# Tuning a minibinder against a Microvirga restriction endonuclease

The target is a restriction endonuclease from Microvirga sp. VF16.

Target sequence: MTGREFELYCRDILQEAGWRAALTPGSGDQGADIIAEKEDRRVVIQCKFYNGTVGNKAVQEAYAAAAFQDAPYAVVVTNSVFTKSAHQLAHKNGVLLMHHSDLPRLELIVTSGAGSR

Starting binder: DKEIAKELLKEAEKLIKEIAKKSPKAGKKFERKFNKFLESFSEDDDDDDDLDNFANIVEIFLKYFKKWLKQN

Predicted starting complex, target first:
Amino acid sequence: MTGREFELYCRDILQEAGWRAALTPGSGDQGADIIAEKEDRRVVIQCKFYNGTVGNKAVQEAYAAAAFQDAPYAVVVTNSVFTKSAHQLAHKNGVLLMHHSDLPRLELIVTSGAGSR
Amino acid sequence: DKEIAKELLKEAEKLIKEIAKKSPKAGKKFERKFNKFLESFSEDDDDDDDLDNFANIVEIFLKYFKKWLKQN
Repeated sequence: MTGREFELYCRDILQEAGWRAALTPGSGDQGADIIAEKEDRRVVIQCKFYNGTVGNKAVQEAYAAAAFQDAPYAVVVTNSVFTKSAHQLAHKNGVLLMHHSDLPRLELIVTSGAGSR
Repeated sequence: DKEIAKELLKEAEKLIKEIAKKSPKAGKKFERKFNKFLESFSEDDDDDDDLDNFANIVEIFLKYFKKWLKQN
């Protein structure tokens, strides 16, 4: 599975869960890989398909993308795990860290105010 | 460190001005988004780790601004 295929997979999960989810153009350079909307909620999602752990850079990218897109919620979704440093930074910056298996519950997570724990 | 963050902020302001020359609407939009980020971050955090995190995020904004200018 490629990184682009993972983005499509995550988008499909979100669409099945009732979100209007769309991939950003081509390279993902418009700040995010996926923009998802449901009711009045707008979520920016960075997808990381890695063989290793996901670090601070992904968190920083998601934070900046959310600011750029005027989205109140920033999410990093991965097939893998996050470093301790990434968890600490995400908690401080209000970025949600998720495994792709959590995506069906995204609406619950954002409405409850729960971060990745 | 503080000196790197200051230089990155100068570059961000420069690029926003360049964007505004090509599209005043885009320049105003990006200035508003960047200022909102600055407000959310500037709550008396002087920690060196916070400055590194800040600088990294500003660098990502610079990439977005440079890409916009290249495409327009």

All structures and binding effects described here are predicted by computer, not measured at the bench.

## Trial 1: Ile57→Met + Lys63→Gln

In the binder's third helix, Ile57 rests against target Gln60, Tyr63 and Ala64, while Lys63 has no stable contact. The variant underperforms the starting design in silico. It cannot be placed reliably on the target, and either mutation could be responsible.

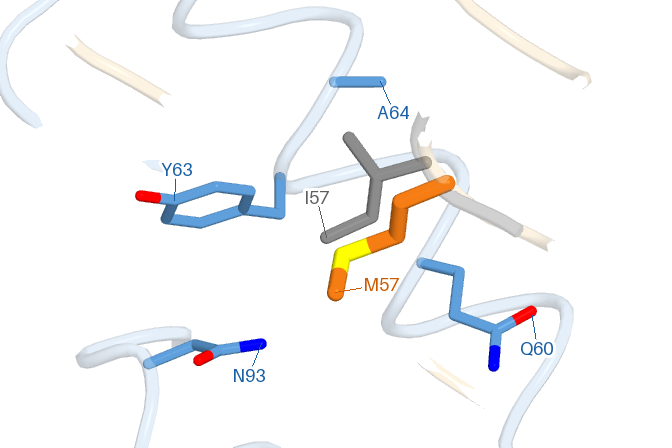
Ile57→Met near target Gln60, Tyr63, Ala64 and Asn93, with the old side chain gray, the new one orange and target residues blue. Here and below, any dashes link polar atoms that lie close in one sampled model; only those that persist from model to model count as bonds in the text.

## Trial 2: Phe30→Tyr + Phe65→Leu

Binder Phe30, in the second helix, touches target Phe68; binder Phe65, in the third, has no consistent partner. This is a poorer predicted binder than the running best, still the starting design. Its placement is uncertain. Adding a hydroxyl or removing a ring might disturb hydrophobic packing, but the two effects cannot be separated.

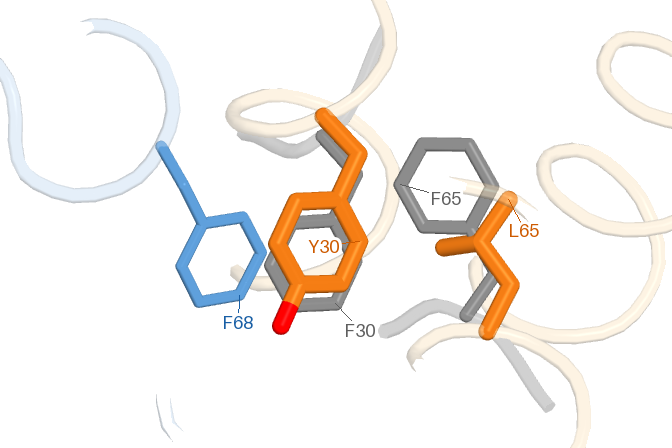
Phe30→Tyr + Phe65→Leu near target Phe68, with the variant overlaid on the earlier pose.

## Trial 3: Ala5→Leu

Ala5 lies in the binder's first helix, away from the target. Predicted binding is essentially unchanged. Leucine makes no lasting contact either, which probably explains why the extra bulk matters little.

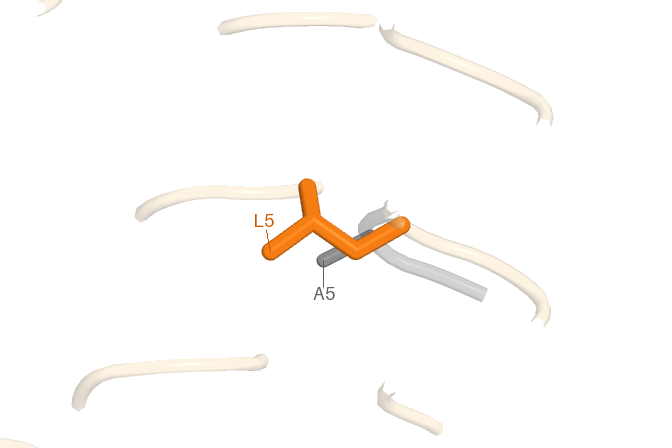
Ala5→Leu, with no target residue close enough to draw.

## Trial 4: Lys63→Arg

Binder Lys63, which has no regular partner, is now mutated alone. The variant performs about as well as the running best in silico. Arginine also finds no partner, and preserves length and positive charge. Elsewhere, binder Asp44 meets target Lys92, and binder Ile57 loses target Ala64.

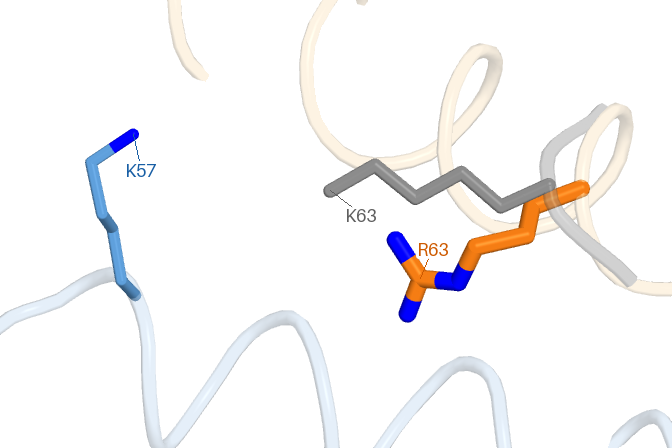
Lys63→Arg near target Lys57.

## Trial 5: Asp45→Ser + Phe61→Tyr

Asp45 sits in a binder loop without stable target contacts, whereas third-helix Phe61 covers target Ala64 and Ala67. The pair yields a far poorer predicted binder, with no dependable pose. Alanine side chains offer a buried hydroxyl no hydrogen bond, so tyrosine is a plausible cause, though the loop mutation may contribute.

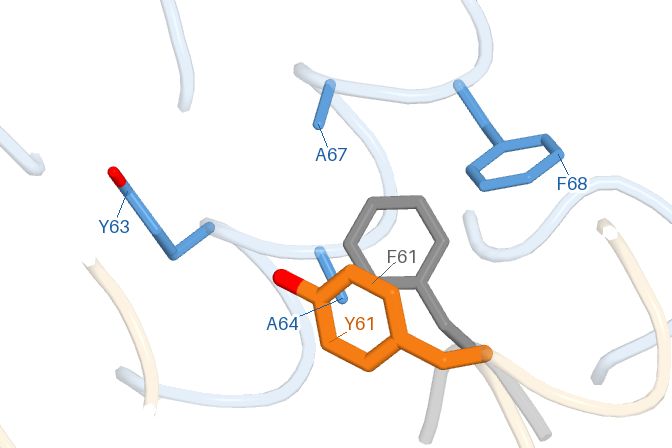
Phe61→Tyr beside target Tyr63, Ala64, Ala67 and Phe68.

## Trial 6: Arg32→Met

Arg32, in the binder's second helix, forms a salt bridge with target Asp70. In silico, the mutation makes little difference. Methionine loses the bridge and gains nothing. The bridge seems dispensable, perhaps because binder Lys33 also pairs with Asp70.

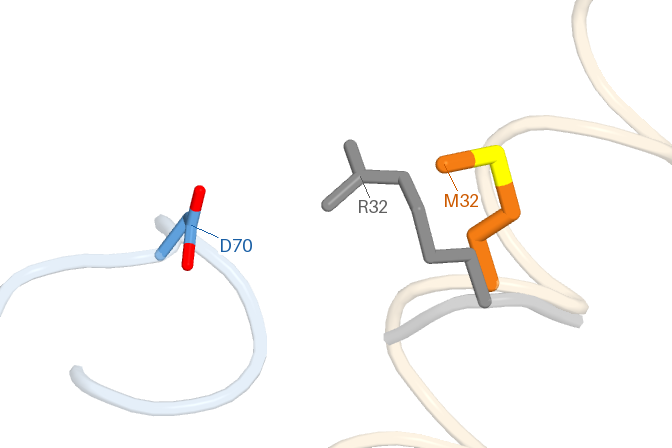
Arg32→Met near target Asp70.

## Trial 7: Asn56→Trp + Tyr64→Leu

In the binder's third helix, Asn56 hydrogen-bonds to target Gln60. Binder Tyr64 bonds to the backbone of target Gly31 and touches target Ala64 and Phe68. The variant underperforms by a wide margin in silico, and no reliable arrangement emerges. Both mutations replace hydrogen-bonding side chains with differently sized ones, so either could be costly.

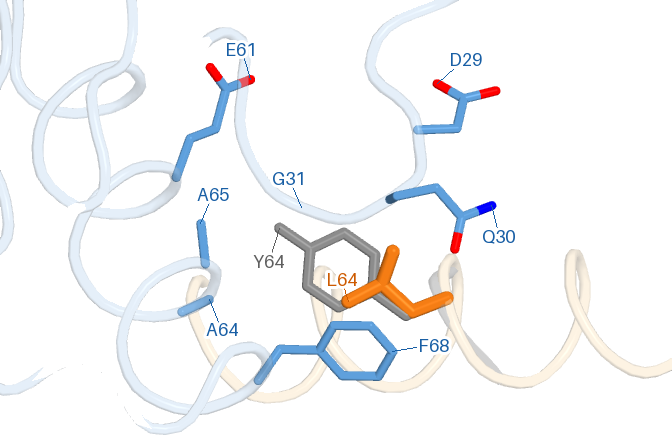
Tyr64→Leu near target Gly31, Ala64 and Phe68, with the variant overlaid on the earlier pose.

## Trial 8: Ile57→Tyr

Binder Ile57, nestled against target Gln60, Tyr63 and Ala64, is the only residue changed. The result is a much poorer predicted binder that cannot be positioned with confidence. Since the methionine variant also fared poorly, albeit with a second mutation, this site likely suits a compact, branched side chain.

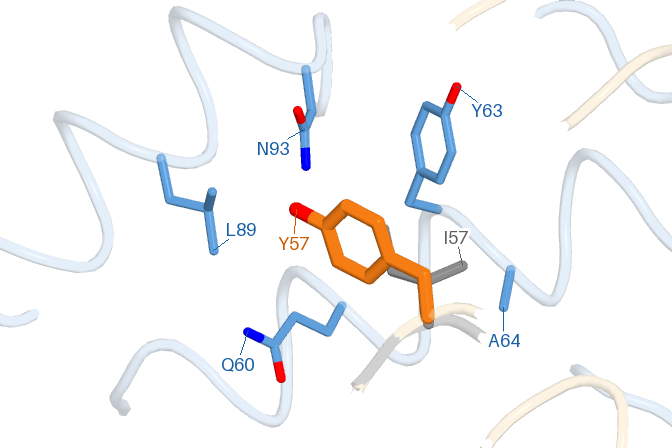
Ile57→Tyr near target Gln60, Tyr63 and Ala64, with the variant overlaid on the earlier pose.

## Trial 9: Lys33→Pro + Ser40→Lys

In the binder's second helix, Lys33 pairs with target Asp70 and bonds to the backbone of target Phe68. Binder Ser40 hydrogen-bonds to target Tyr63. The variant roughly matches the running best in silico.

Pro33 touches target Ala67 and Phe68, while Lys40 lies along Tyr63 and bonds to the backbone of Asn93. Binder Arg32 loses its salt bridge, and binder Ile57 and Phe61 each lose an alanine contact. Gains and losses may cancel.

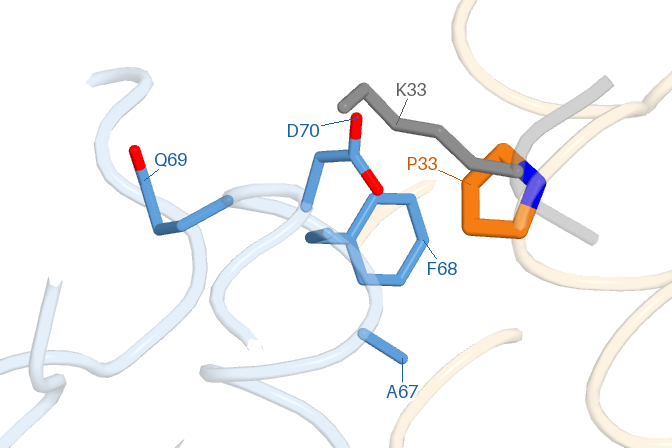
Lys33→Pro near target Ala67, Phe68, Gln69 and Asp70.

## Trial 10: Lys63→Ala

Binder Lys63, still without a steady partner, is trimmed to a methyl group. The variant underperforms in silico and lacks a trustworthy pose. Contacts do not explain this. Arginine was tolerated, while the alanine and glutamine variants lost ground, so positive charge here may help indirectly.

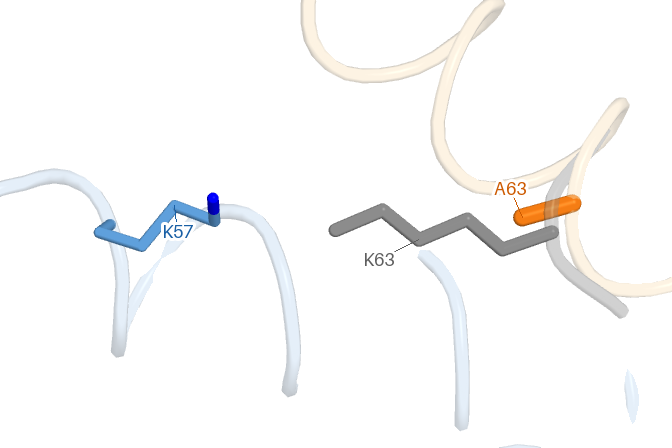
Lys63→Ala near target Lys57.

## Trial 11: Phe37→Leu

Phe37, in the binder's second helix, leans against target Tyr63. The mutant far outperforms the running best in silico and takes its place.

Leucine keeps the Tyr63 contact. Binder Tyr64 now touches target Ala65 and bonds to its backbone, and binder Phe65 reaches target Phe68. The smaller hydrophobic side chain probably lets the neighbouring third helix settle more closely onto the target.

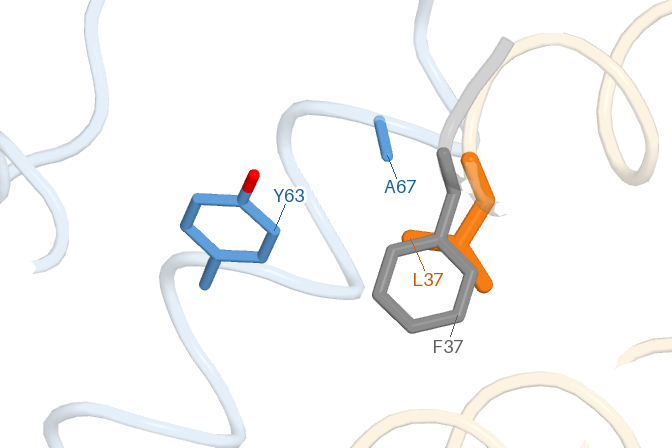
Phe37→Leu beside target Tyr63 and Ala67.

## Trial 12: Ser40→Met + Phe61→Ile

In the running best, now carrying Leu37, Ser40 bonds to target Tyr63, and Phe61 spans target Ala64, Ala67 and Phe68. Mutating both gives a far poorer predicted binder.

The pose changes. Met40 touches target Gln60, Tyr63, Leu89 and Asn93, but Ile61 retains only Phe68. Uncovering the alanines may be the cost, especially as position 40 accepted a long lysine earlier, though neither mutation is tested alone.

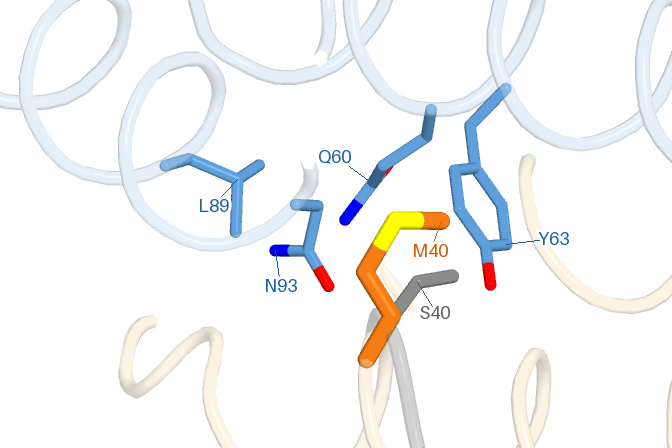
Ser40→Met near target Gln60, Tyr63, Leu89 and Asn93, with the old binder overlaid on the new pose.

## Trial 13: Ile60→Ala + Gln71→Asn

Binder Ile60 touches target Gln60, Glu61 and Ala64; Gln71, near the end of the same third helix, has no stable contact. This variant outperforms the Leu37 design in silico, and both mutations join the running best.

Ala60 touches only Glu61, and Asn71 remains unpartnered. Binder Tyr64 gains a hydrogen bond to target Asp33 while leaving Gly31 and Ala64, and binder Lys36 loses a salt bridge to Asp70. Less hydrophobic bulk beside polar target residues may ease the fit, but the gain belongs to the pair.

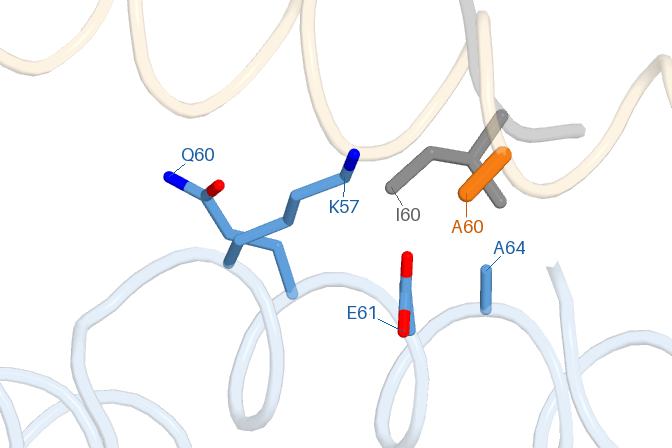
Ile60→Ala near target Lys57, Gln60, Glu61 and Ala64.

## Trial 14: Phe65→Ile

Binder Phe65 has touched target Phe68 since Leu37 arrived. The mutant is a poorer predicted binder than the running best.

Isoleucine loses that contact, and binder Phe61 leaves target Ala64. New contacts from binder Leu37 to target Ala67 and binder Tyr64 to target Gln46 apparently do not compensate. The ring's reach probably matters, consistent with the earlier Leu65 variant.

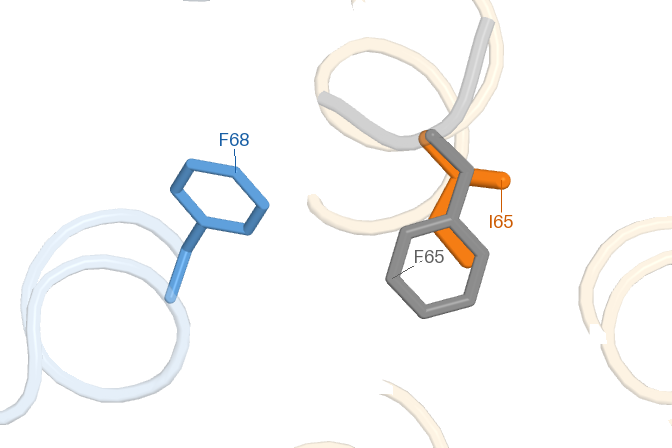
Phe65→Ile near target Phe68.

## Trial 15: Asn35→Glu + Lys67→Arg

Asn35, in the binder's second helix, has no regular partner; third-helix Lys67 hydrogen-bonds to the backbone of target Pro25. Predicted binding stays about level. Glu35 finds no partner either, and Arg67 bonds to target Ser27, seemingly exchanging one loop contact for an equivalent one.

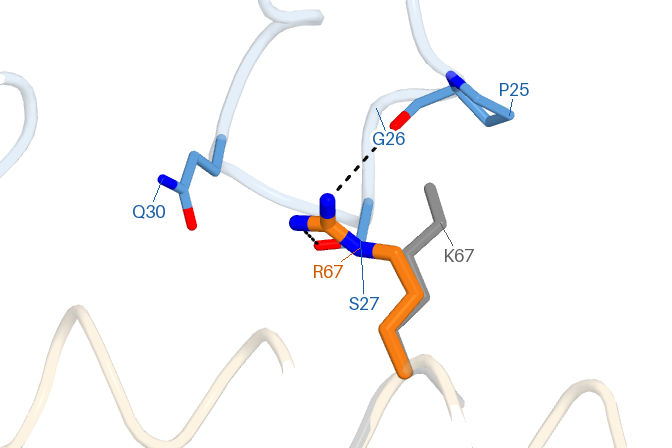
Lys67→Arg near target Pro25, Gly26, Ser27 and Gln30.

## Trial 16: Lys67→Arg

Here binder Lys67, bonded to target Pro25, is mutated alone. The variant ties approximately with the running best in silico and is not kept. Arginine preserves the backbone bond and also touches target Gly26 and Ser27. This loop appears to accept either long, positive hydrogen-bond donor.

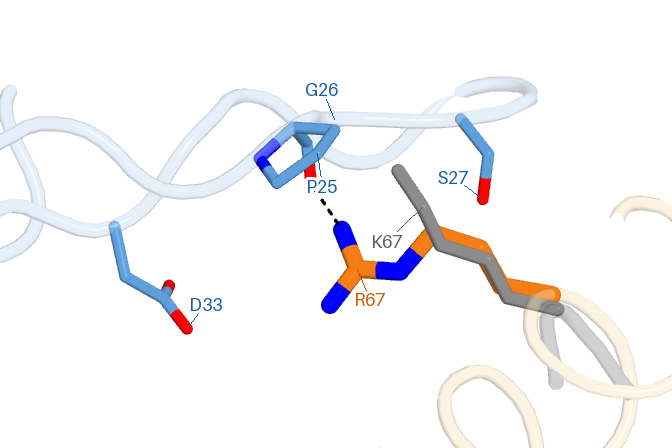
Lys67→Arg near target Pro25, Gly26, Ser27 and Asp33.

## Trial 17: Asn53→His

Asn53, early in the binder's third helix, hydrogen-bonds to target Gln60. In silico, the mutant underperforms the running best severely. Histidine still bonds to Gln60 and also touches target Lys57 and Glu61, but the binder sits differently. The larger ring may not fit the earlier arrangement, so added contacts need not mean improvement.

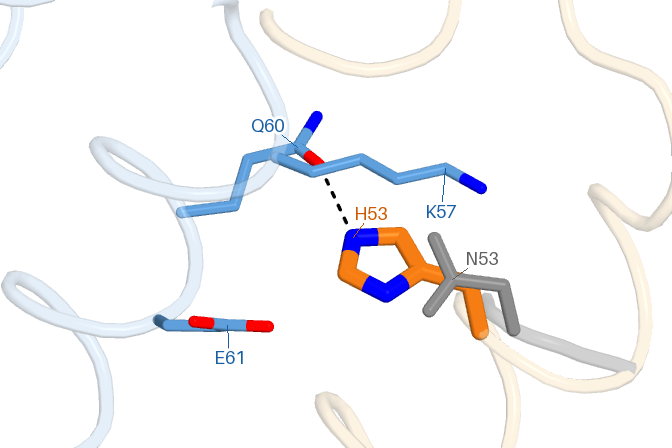
Asn53→His near target Lys57, Gln60 and Glu61, with the old binder overlaid on the new pose.

## The final design

The overall best comes from trial 13 and carries Phe37→Leu + Ile60→Ala + Gln71→Asn. It is a far better predicted binder than the starting design, with a confidently modelled interface.

Final binder: DKEIAKELLKEAEKLIKEIAKKSPKAGKKFERKFNKLLESFSEDDDDDDDLDNFANIVEAFLKYFKKWLKNN

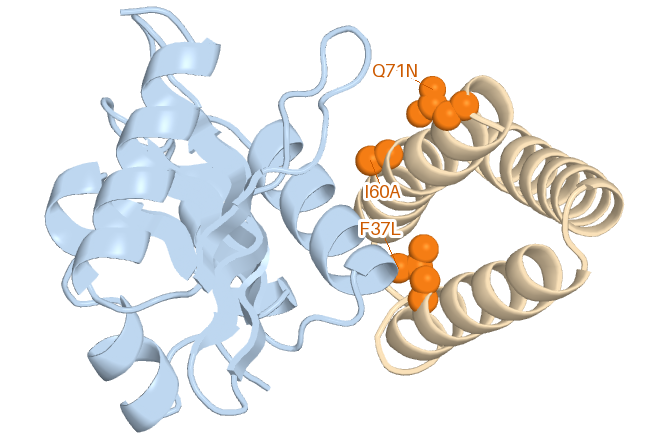
The final complex, with the target pale blue, the binder pale orange and the mutated side chains as orange spheres.

## What this target wants

The predictions favor closely fitted hydrophobic side chains over the target helix bearing Tyr63, Ala64, Ala67 and Phe68. Binder Leu37, Phe41 and Ile57 meet Tyr63, while binder Phe30, Phe61, Tyr64 and Phe65 gather around Phe68. Leucine is preferred to phenylalanine at binder position 37, with isoleucine at 57 and phenylalanine at 61 and 65. Alanine at 60 is favored, though tested only alongside Asn71.

Polar contacts frame this patch: binder Asn53 and Asn56 bond to target Gln60, binder Tyr64 to target Asp33, and binder Asp50 pairs with target Lys92. Lysine or arginine suits binder positions 63 and 67, whereas the salt bridges to target Asp70 appear negotiable.

The predictions argue against larger rings at binder positions 53 and 57, removing the ring at 65, or trimming 63 to alanine. Paired mutations also suggest caution about replacing binder Phe30, Asn56, Phe61 or Tyr64.